The target is a DUF3106 domain-containing protein from Craterilacuibacter.

Target sequence: MTRRLLLCICLYALQASAGTPASPDWNELAEHERQLLAPLARDWNRYSAPKKQDMLALVPDGVTLPPAKRARLQSKLKRWAELTPAQRQLARQNWRKLQAMSPAQQQYWRQQHTPGSLAPR

Starting nanobody, numbered sequentially rather than by an antibody scheme: QVKLQESGGGLVQPGGSLRLSCASSVPLIIIIGMGWYRQAPGKQRELVAGILTDGGTVYADSVKGRFTISRDDAKNTVFLQMNSLTTEDTAVYYCNAYLYEGGLLDQYWGQGTQVTVSS

Predicted structure:
């Protein structure tokens, strides 16, 4: 066994012990993962391992969304997958922040630009 | 750095319509929300309409039923359809975007576009 093969096996086994494999094929995903990520099904097996991991990171929060919000997230998944790695991380962080805000916090957050707080500068 | 560019302002008669556009230099899905604010001469800047990345919208009471905010993610653009305009709608309209990054709320503004409703 070459050193390269041992490293691949160790990395694969480590990620399998932490849940989903590093680069799972579509059919290796759990049913709830496939349900959320359905818009990506056709392209999924061609994604890199980091991209698959970034898209899978949406699943825990995505499955808890109300149906209308979940459908809206799903409608954007292909665009999300086209982002750079840095942009995907930023998009996920902002989306999680938004999901954690109450409707009142969202309205207050928009209204924090009362007179004198900010000109268009 | 997010850059926003408004367009579609102009002169219109009462009862008329305008459609404002706001083009973003970044994909809209990395932004928490976008909106339109306006400032009339001698008045405070006020929220007109907002749209969150999850599709939620908000409108000022004075524009409900007349104005519609929408977005086109493929074009990185947010729109404001303004119908049944009155002279009270005369203002500079600013596009705004909110981005949470590193624990801080960042805000970005366009340069503004003038809307004038006059007979």
């Amino acid at each position: 066994m070459t050193r390269r093969l041992l490293l691949c096996i160790c990395l694969y086994a480590l990620q399998a012990s932490a849940g989903t494999p590093a680069s799972p094929d579509w059919n290796e995903l759990a049913e709830h993962e496939r349900q959320l990520l359905a818009p990506l099904a056709r392209d999924w097996n061609r994604y890199s391992a980091p991209k698959k991991q970034d898209m899978l990171a949406l699943v825990p929060d995505g499955v808890t969304l109300p149906p209308a919000k979940r459908a809206r997230l799903q409608s954007k998944l292909k665009r999300w997958a086209e982002l750079t790695p840095a942009q995907r991380q930023l998009a996920r962080q902002n989306w999680r922040k938004l999901q954690a805000m109450s409707p009142a916090q969202q309205q207050y957050w928009r209204q924090q630009h009362t007179p004198g707080s900010l000109a268009p500068r | 750095q997010v850059k926003l560019q408004e367009s579609g302002g102009g002169l219109v008669q009462p009862g008329g319509s305008l459609r404002l556009s706001c083009a973003s230099s970044v994909p809209l899905i990395i932004i928490i929300g976008m909106g339109w604010y306006r400032q009339a001469p001698g008045k405070q800047r006020e929220l007109v309409a907002g749209i969150l990345t999850d599709g939620g919208t908000v409108y000022a009471d004075s524009v409900k039923g007349r104005f519609t905010i929408s977005r086109d993610d493929a074009k990185n653009t947010v729109f404001l359809q303004m119908n049944s305009l009155t002279t009270e709608d005369t203002a500079v309209y600013y596009c705004n975007a909110y981005l949470y990054e590193g624990g801080l709320l960042d805000q970005y503004w366009g340069q503004g576009t003038q809307v004038t409703v006059s007979s």

Every structure and change in binding we discuss is computed by a model that predicts and scores the interface, and none is measured.

## Variant 1: T53Y

We begin in the binder's CDR2, where T53 only grazes target K76 and L98, and replace it with tyrosine. The variant is predicted to bind worse, so the starting design remains our baseline. The model cannot place this binder reliably, which leaves us no new contacts to read. Perhaps the aromatic ring is too large for the space.

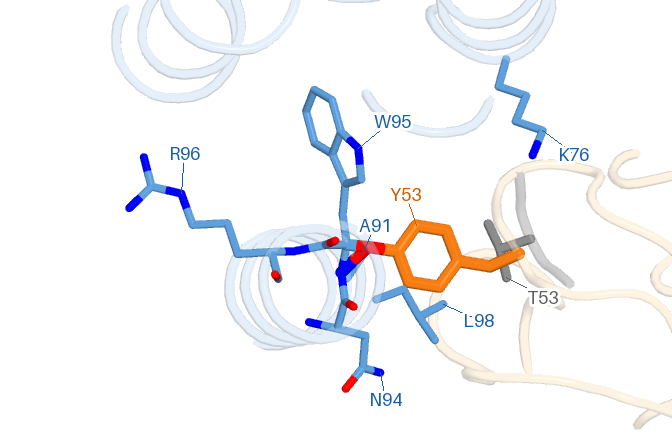
T53Y near target K76, W95 and L98, with the old side chain in gray, the new one in orange and target residues in blue. Dashes in these pictures mark polar contacts in a single prediction; the text goes by what most predictions agree on, which may be fewer bonds.

## Variant 2: I32V

Over in CDR1, binder I32 rests against target N94 and K97. Shortening it to valine is predicted to weaken binding, and we keep the baseline. The pose becomes uncertain. Valine preserves the branching but has less reach, which this position may need.

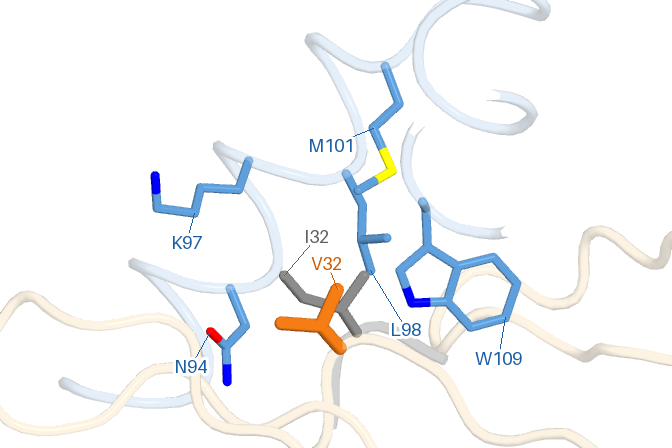
I32V beside target N94, K97 and L98.

## Variant 3: I32H

Now histidine takes the place of the same isoleucine, facing target N94 and K97. This variant is inferior by the score and is set aside. No dependable pose emerges, but we might infer that a flat, polar ring is a poor substitute for an aliphatic side chain here.

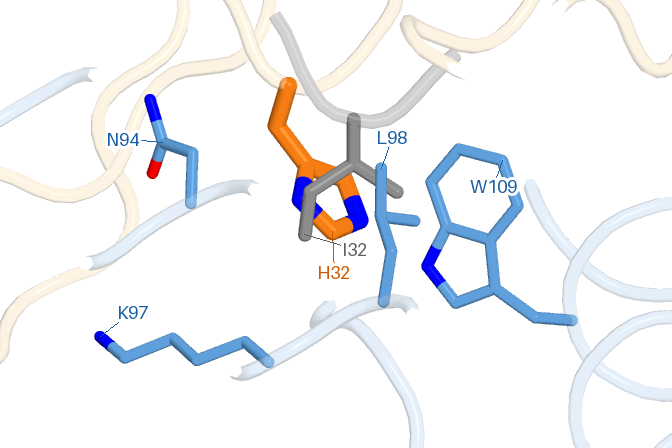
I32H with target N94, K97, L98 and W109.

## Variant 4: I32L/T53I

Here two substitutions arrive together. Binder I32, against target N94 and K97, becomes leucine, while T53, at the fringe of target K76 and L98, becomes isoleucine. The pair is predicted to strengthen binding and becomes the baseline.

The binder shifts its pose. Its L32 meets target N94 and L98, and its I53 lies against target N94, W95 and L98. The backbones of binder L32 and I30 both gain hydrogen bonds to target N94. Elsewhere, binder I30 reaches target L83, and framework Y37 reaches target T114. A better hydrophobic fit along this helix is a plausible explanation, though we cannot credit either substitution alone.

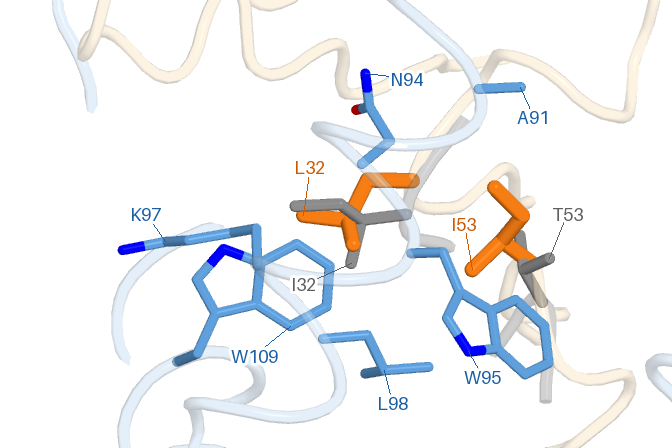
I32L/T53I with target N94, W95, K97 and L98.

## Variant 5: Y98G

In CDR3, binder Y98 leans on target W109 and H113 and hydrogen bonds to the H113 backbone. What happens when glycine removes the whole side chain? Predicted binding stays about the same, and the baseline keeps its tyrosine. The glycine makes only a glancing contact with target G116, so the contacts do not explain why the loss costs so little.

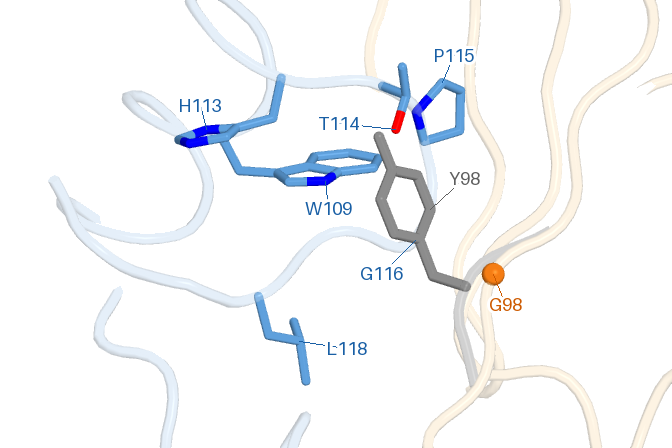
Y98G near target W109, H113 and G116.

## Variant 6: G56R

Binder G56, in CDR2, lies just within reach of target R72, and here it becomes arginine. The substitution is predicted to diminish binding and is dropped. The arginine does hydrogen bond to target Q106, but the pose moves and binder E101 loses its contact with target L90. Accommodating a long, positive side chain near a basic surface may cost more than the new bond returns.

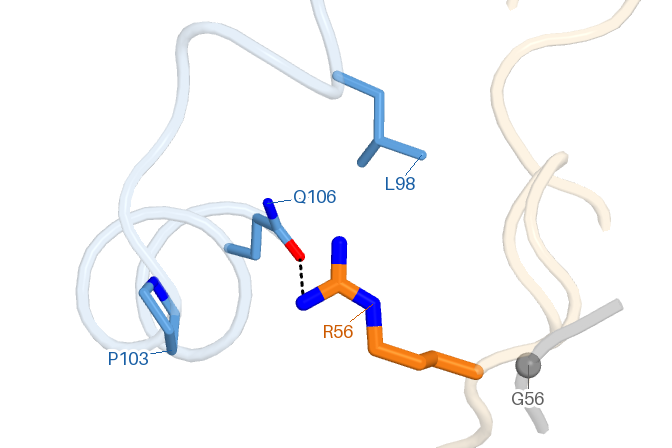
G56R with target L98, P103 and Q106.

## Variant 7: I30F/Q107M

Binder I30, in CDR1, sits among target L83, Q87, L90 and A91, with its backbone bonded to N94. It becomes phenylalanine, while CDR3 residue Q107, which touches target L118, becomes methionine. This variant is predicted to bind far worse, and the baseline stands. The model finds no convincing arrangement for the complex. Crowding by the phenylalanine ring is a reasonable guess, but the methionine could also contribute.

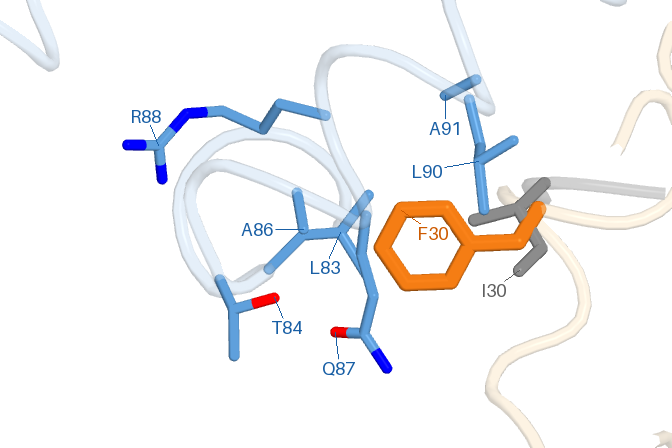
I30F, laid onto the baseline's pose, among target L83, Q87, L90 and A91.

## Variant 8: D54E/Q107S

In CDR2, binder D54 forms a salt bridge with target K69, bonds through its backbone to R72, and contacts W95 and L98. It lengthens to glutamate, while binder Q107, beside target L118, shrinks to serine. By the score the variant is about level with the baseline, and neither substitution is kept.

The glutamate preserves the backbone bond and the packing, and its salt bridge goes to target R72 instead. The serine still touches target L118, although binder E101 loses target L90. Trading one basic partner for another probably leaves the balance much as it was.

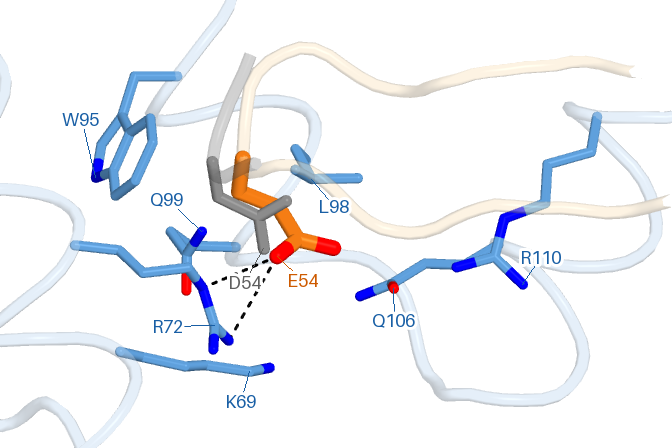
D54E with target K69, R72, W95 and L98.

## Variant 9: L52A

Next, binder L52 in CDR2, which lies against target L98, is trimmed to alanine. This is predicted to weaken binding greatly, so the leucine stays. We have no trustworthy pose, but the substitution stands alone, and the likely cause is lost hydrophobic cover for target L98. Notice that a residue with modest-looking contacts can matter a great deal.

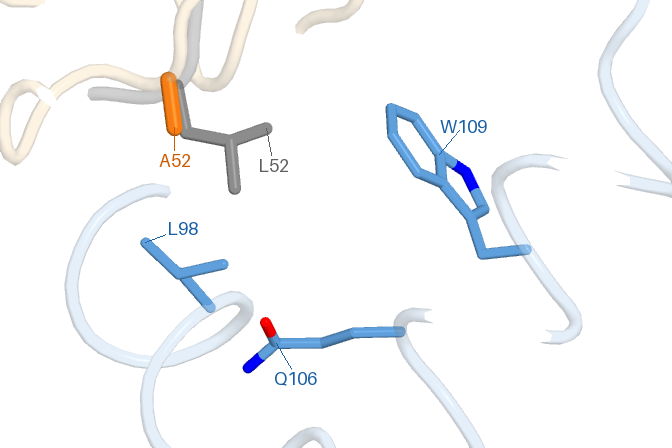
L52A, laid onto the baseline's pose, near target L98, Q106 and W109.

## Variant 10: D54Q/L105G

We return to binder D54, with its salt bridge to target K69 and its contacts with R72, W95 and L98, and make it glutamine. Alongside it, CDR3 residue L105, which rests on target W109 and H113, becomes glycine. The variant is far inferior by the score and is discarded. Its placement is unresolved. Losing the negative charge, losing the leucine's packing or loosening CDR3 could each be responsible.

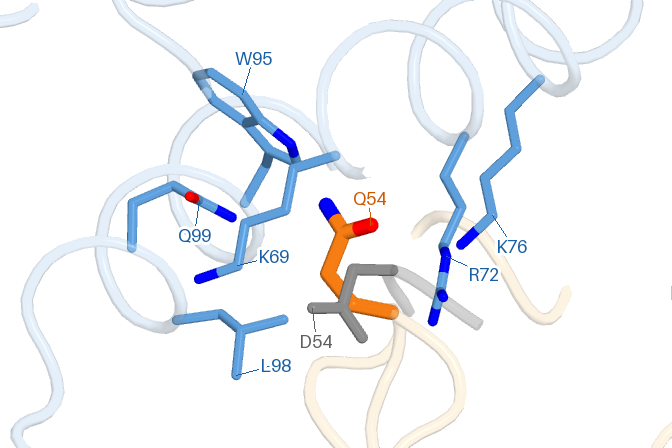
D54Q near target K69, R72, W95 and L98.

## Variant 11: G55S

Binder G55, in CDR2, only brushes target R72. Changing it to serine is predicted to boost binding, and this becomes our baseline. The serine hydrogen bonds to target K76, while framework Y37 gives up its contact with target T114. A small polar residue seems able to engage the lysine without crowding the loop.

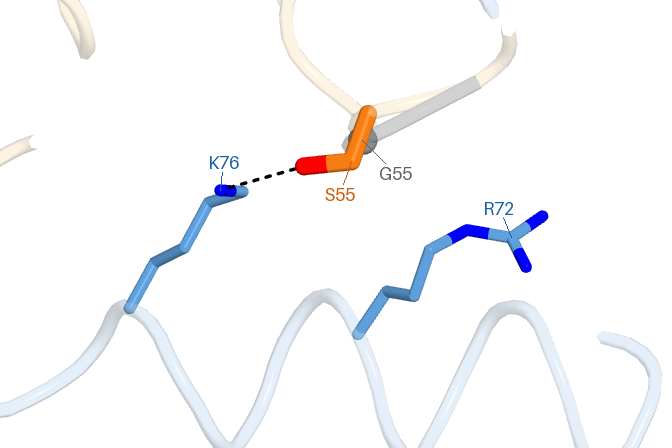
G55S with target R72 and K76.

## Variant 12: D54E/Y100P

In the current baseline, binder D54 contacts target W95 and L98, and it again becomes glutamate. Proline also replaces CDR3 residue Y100, which lies along target Q93 and K97 and bonds through its backbone to N94. The pair is predicted to diminish binding sharply and is not carried forward.

The model gives no reliable pose. Proline is the likelier culprit, since it removes the aromatic ring and constrains the backbone, and D54E was tolerated earlier. That was in a different background, however, so the blame remains an inference.

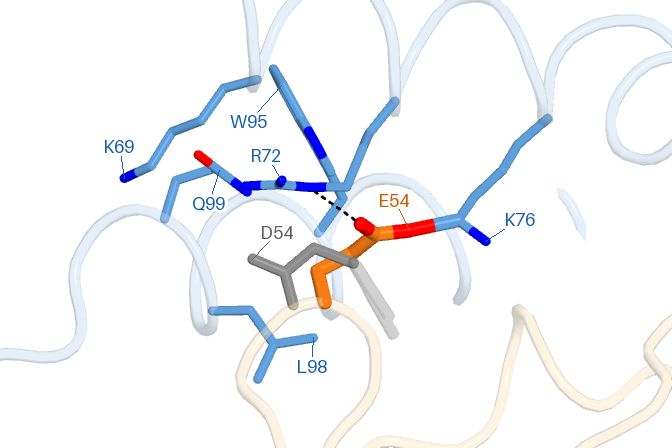
D54E beside target R72, K76, W95 and L98.

## Variant 13: I53N

Binder I53 nestles against target N94, W95 and L98, and now we substitute the similarly sized but polar asparagine. Predicted binding is essentially unchanged, and isoleucine remains in the baseline.

The asparagine hydrogen bonds to target K76 through both its side chain and its backbone. Meanwhile, binder L32 loses target L98, binder D54 loses target W95, and binder S55 loses its bond to target K76. The gains and losses appear to cancel, suggesting that position 53 can serve in either a polar or a hydrophobic role.

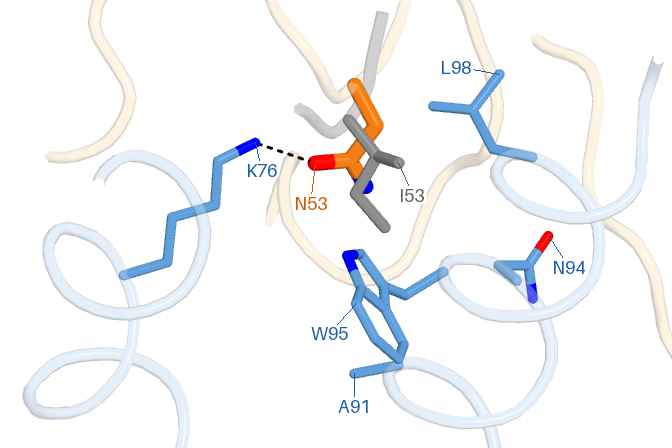
I53N with target K76, N94, W95 and L98.

## Variant 14: S55L

Binder S55, the hydrogen-bond partner of target K76, becomes leucine. The result is predicted to bind much worse, so we retain serine. The complex cannot be modelled with confidence. Leucine lacks the hydroxyl and probably forces too much nonpolar bulk into a charged spot that accommodates glycine or serine.

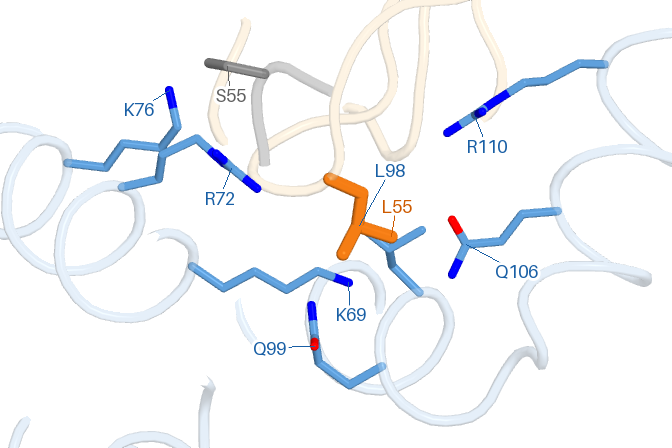
S55L, laid onto the baseline's pose, near target K69, R72 and K76.

## Variant 15: I29L

Back in CDR1, binder I29 touches target R79, W80 and L83. Swapping it for its isomer, leucine, is predicted to strengthen binding, and the substitution joins the baseline. The leucine keeps those neighbors and adds target K76. Moving the branch farther from the backbone may let it fit against the hydrocarbon stretch of that lysine.

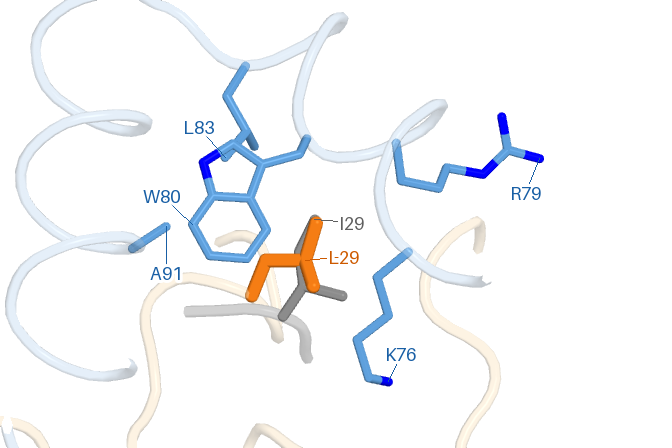
I29L among target K76, R79, W80 and L83.

## Variant 16: I30L/D54L

Leucine now replaces both binder I30 and binder D54. The first contacts target Q87, L90 and A91, with a backbone bond to N94, and the second lies against target W95 and L98. This variant is far inferior by the score, and the baseline holds. Without a credible pose, we can only suggest that position 30 is sensitive to shape, or that position 54 prefers an acid near the target's basic residues. The pair cannot separate these ideas.

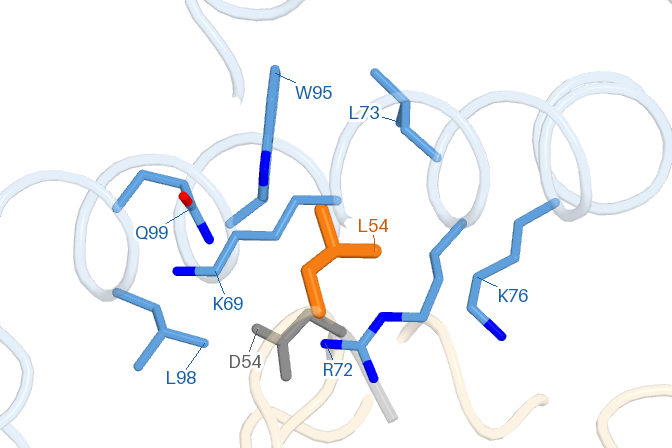
D54L with target K69, R72, W95 and L98.

## The resulting design

The best design carries I29L/I32L/T53I/G55S. It is predicted to bind far better than the starting nanobody, and confidence in its modelled interface is moderate.

Final sequence: QVKLQESGGGLVQPGGSLRLSCASSVPLLIILGMGWYRQAPGKQRELVAGILIDSGTVYADSVKGRFTISRDDAKNTVFLQMNSLTTEDTAVYYCNAYLYEGGLLDQYWGQGTQVTVSS

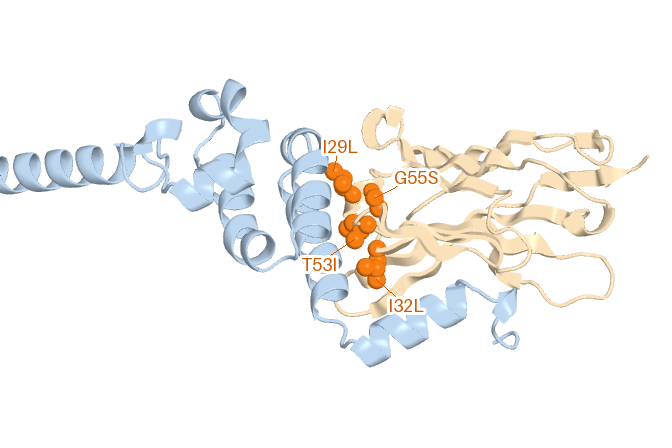
The whole final complex, with the target in pale blue, the binder in pale orange and the side chains that differ from the start as orange spheres.

So what does this target want? The predictions favor medium-sized aliphatic side chains laid along its helices. Binder L29 covers target K76, R79, W80 and L83, and binder I30 covers target Q87, L90 and A91. Binder L32, L52 and I53 gather around target L98, although asparagine does about as well at 53. Target N94 anchors the arrangement through hydrogen bonds to the backbones of binder I30 and Y100.

Beside this patch, the predictions favor a small polar residue at binder 55 to meet target K76, which also forms a salt bridge with framework D73. Keeping an acid at binder 54 is the cautious choice, while the side chain of binder Y98 appears dispensable.

They disfavor shrinking binder L52 to alanine, valine or histidine at 32, tyrosine at 53, leucine at 55 and arginine at 56. Replacing I30, neutralizing D54, and putting proline at 100 or glycine at 105 also look risky, though each was seen only alongside another substitution.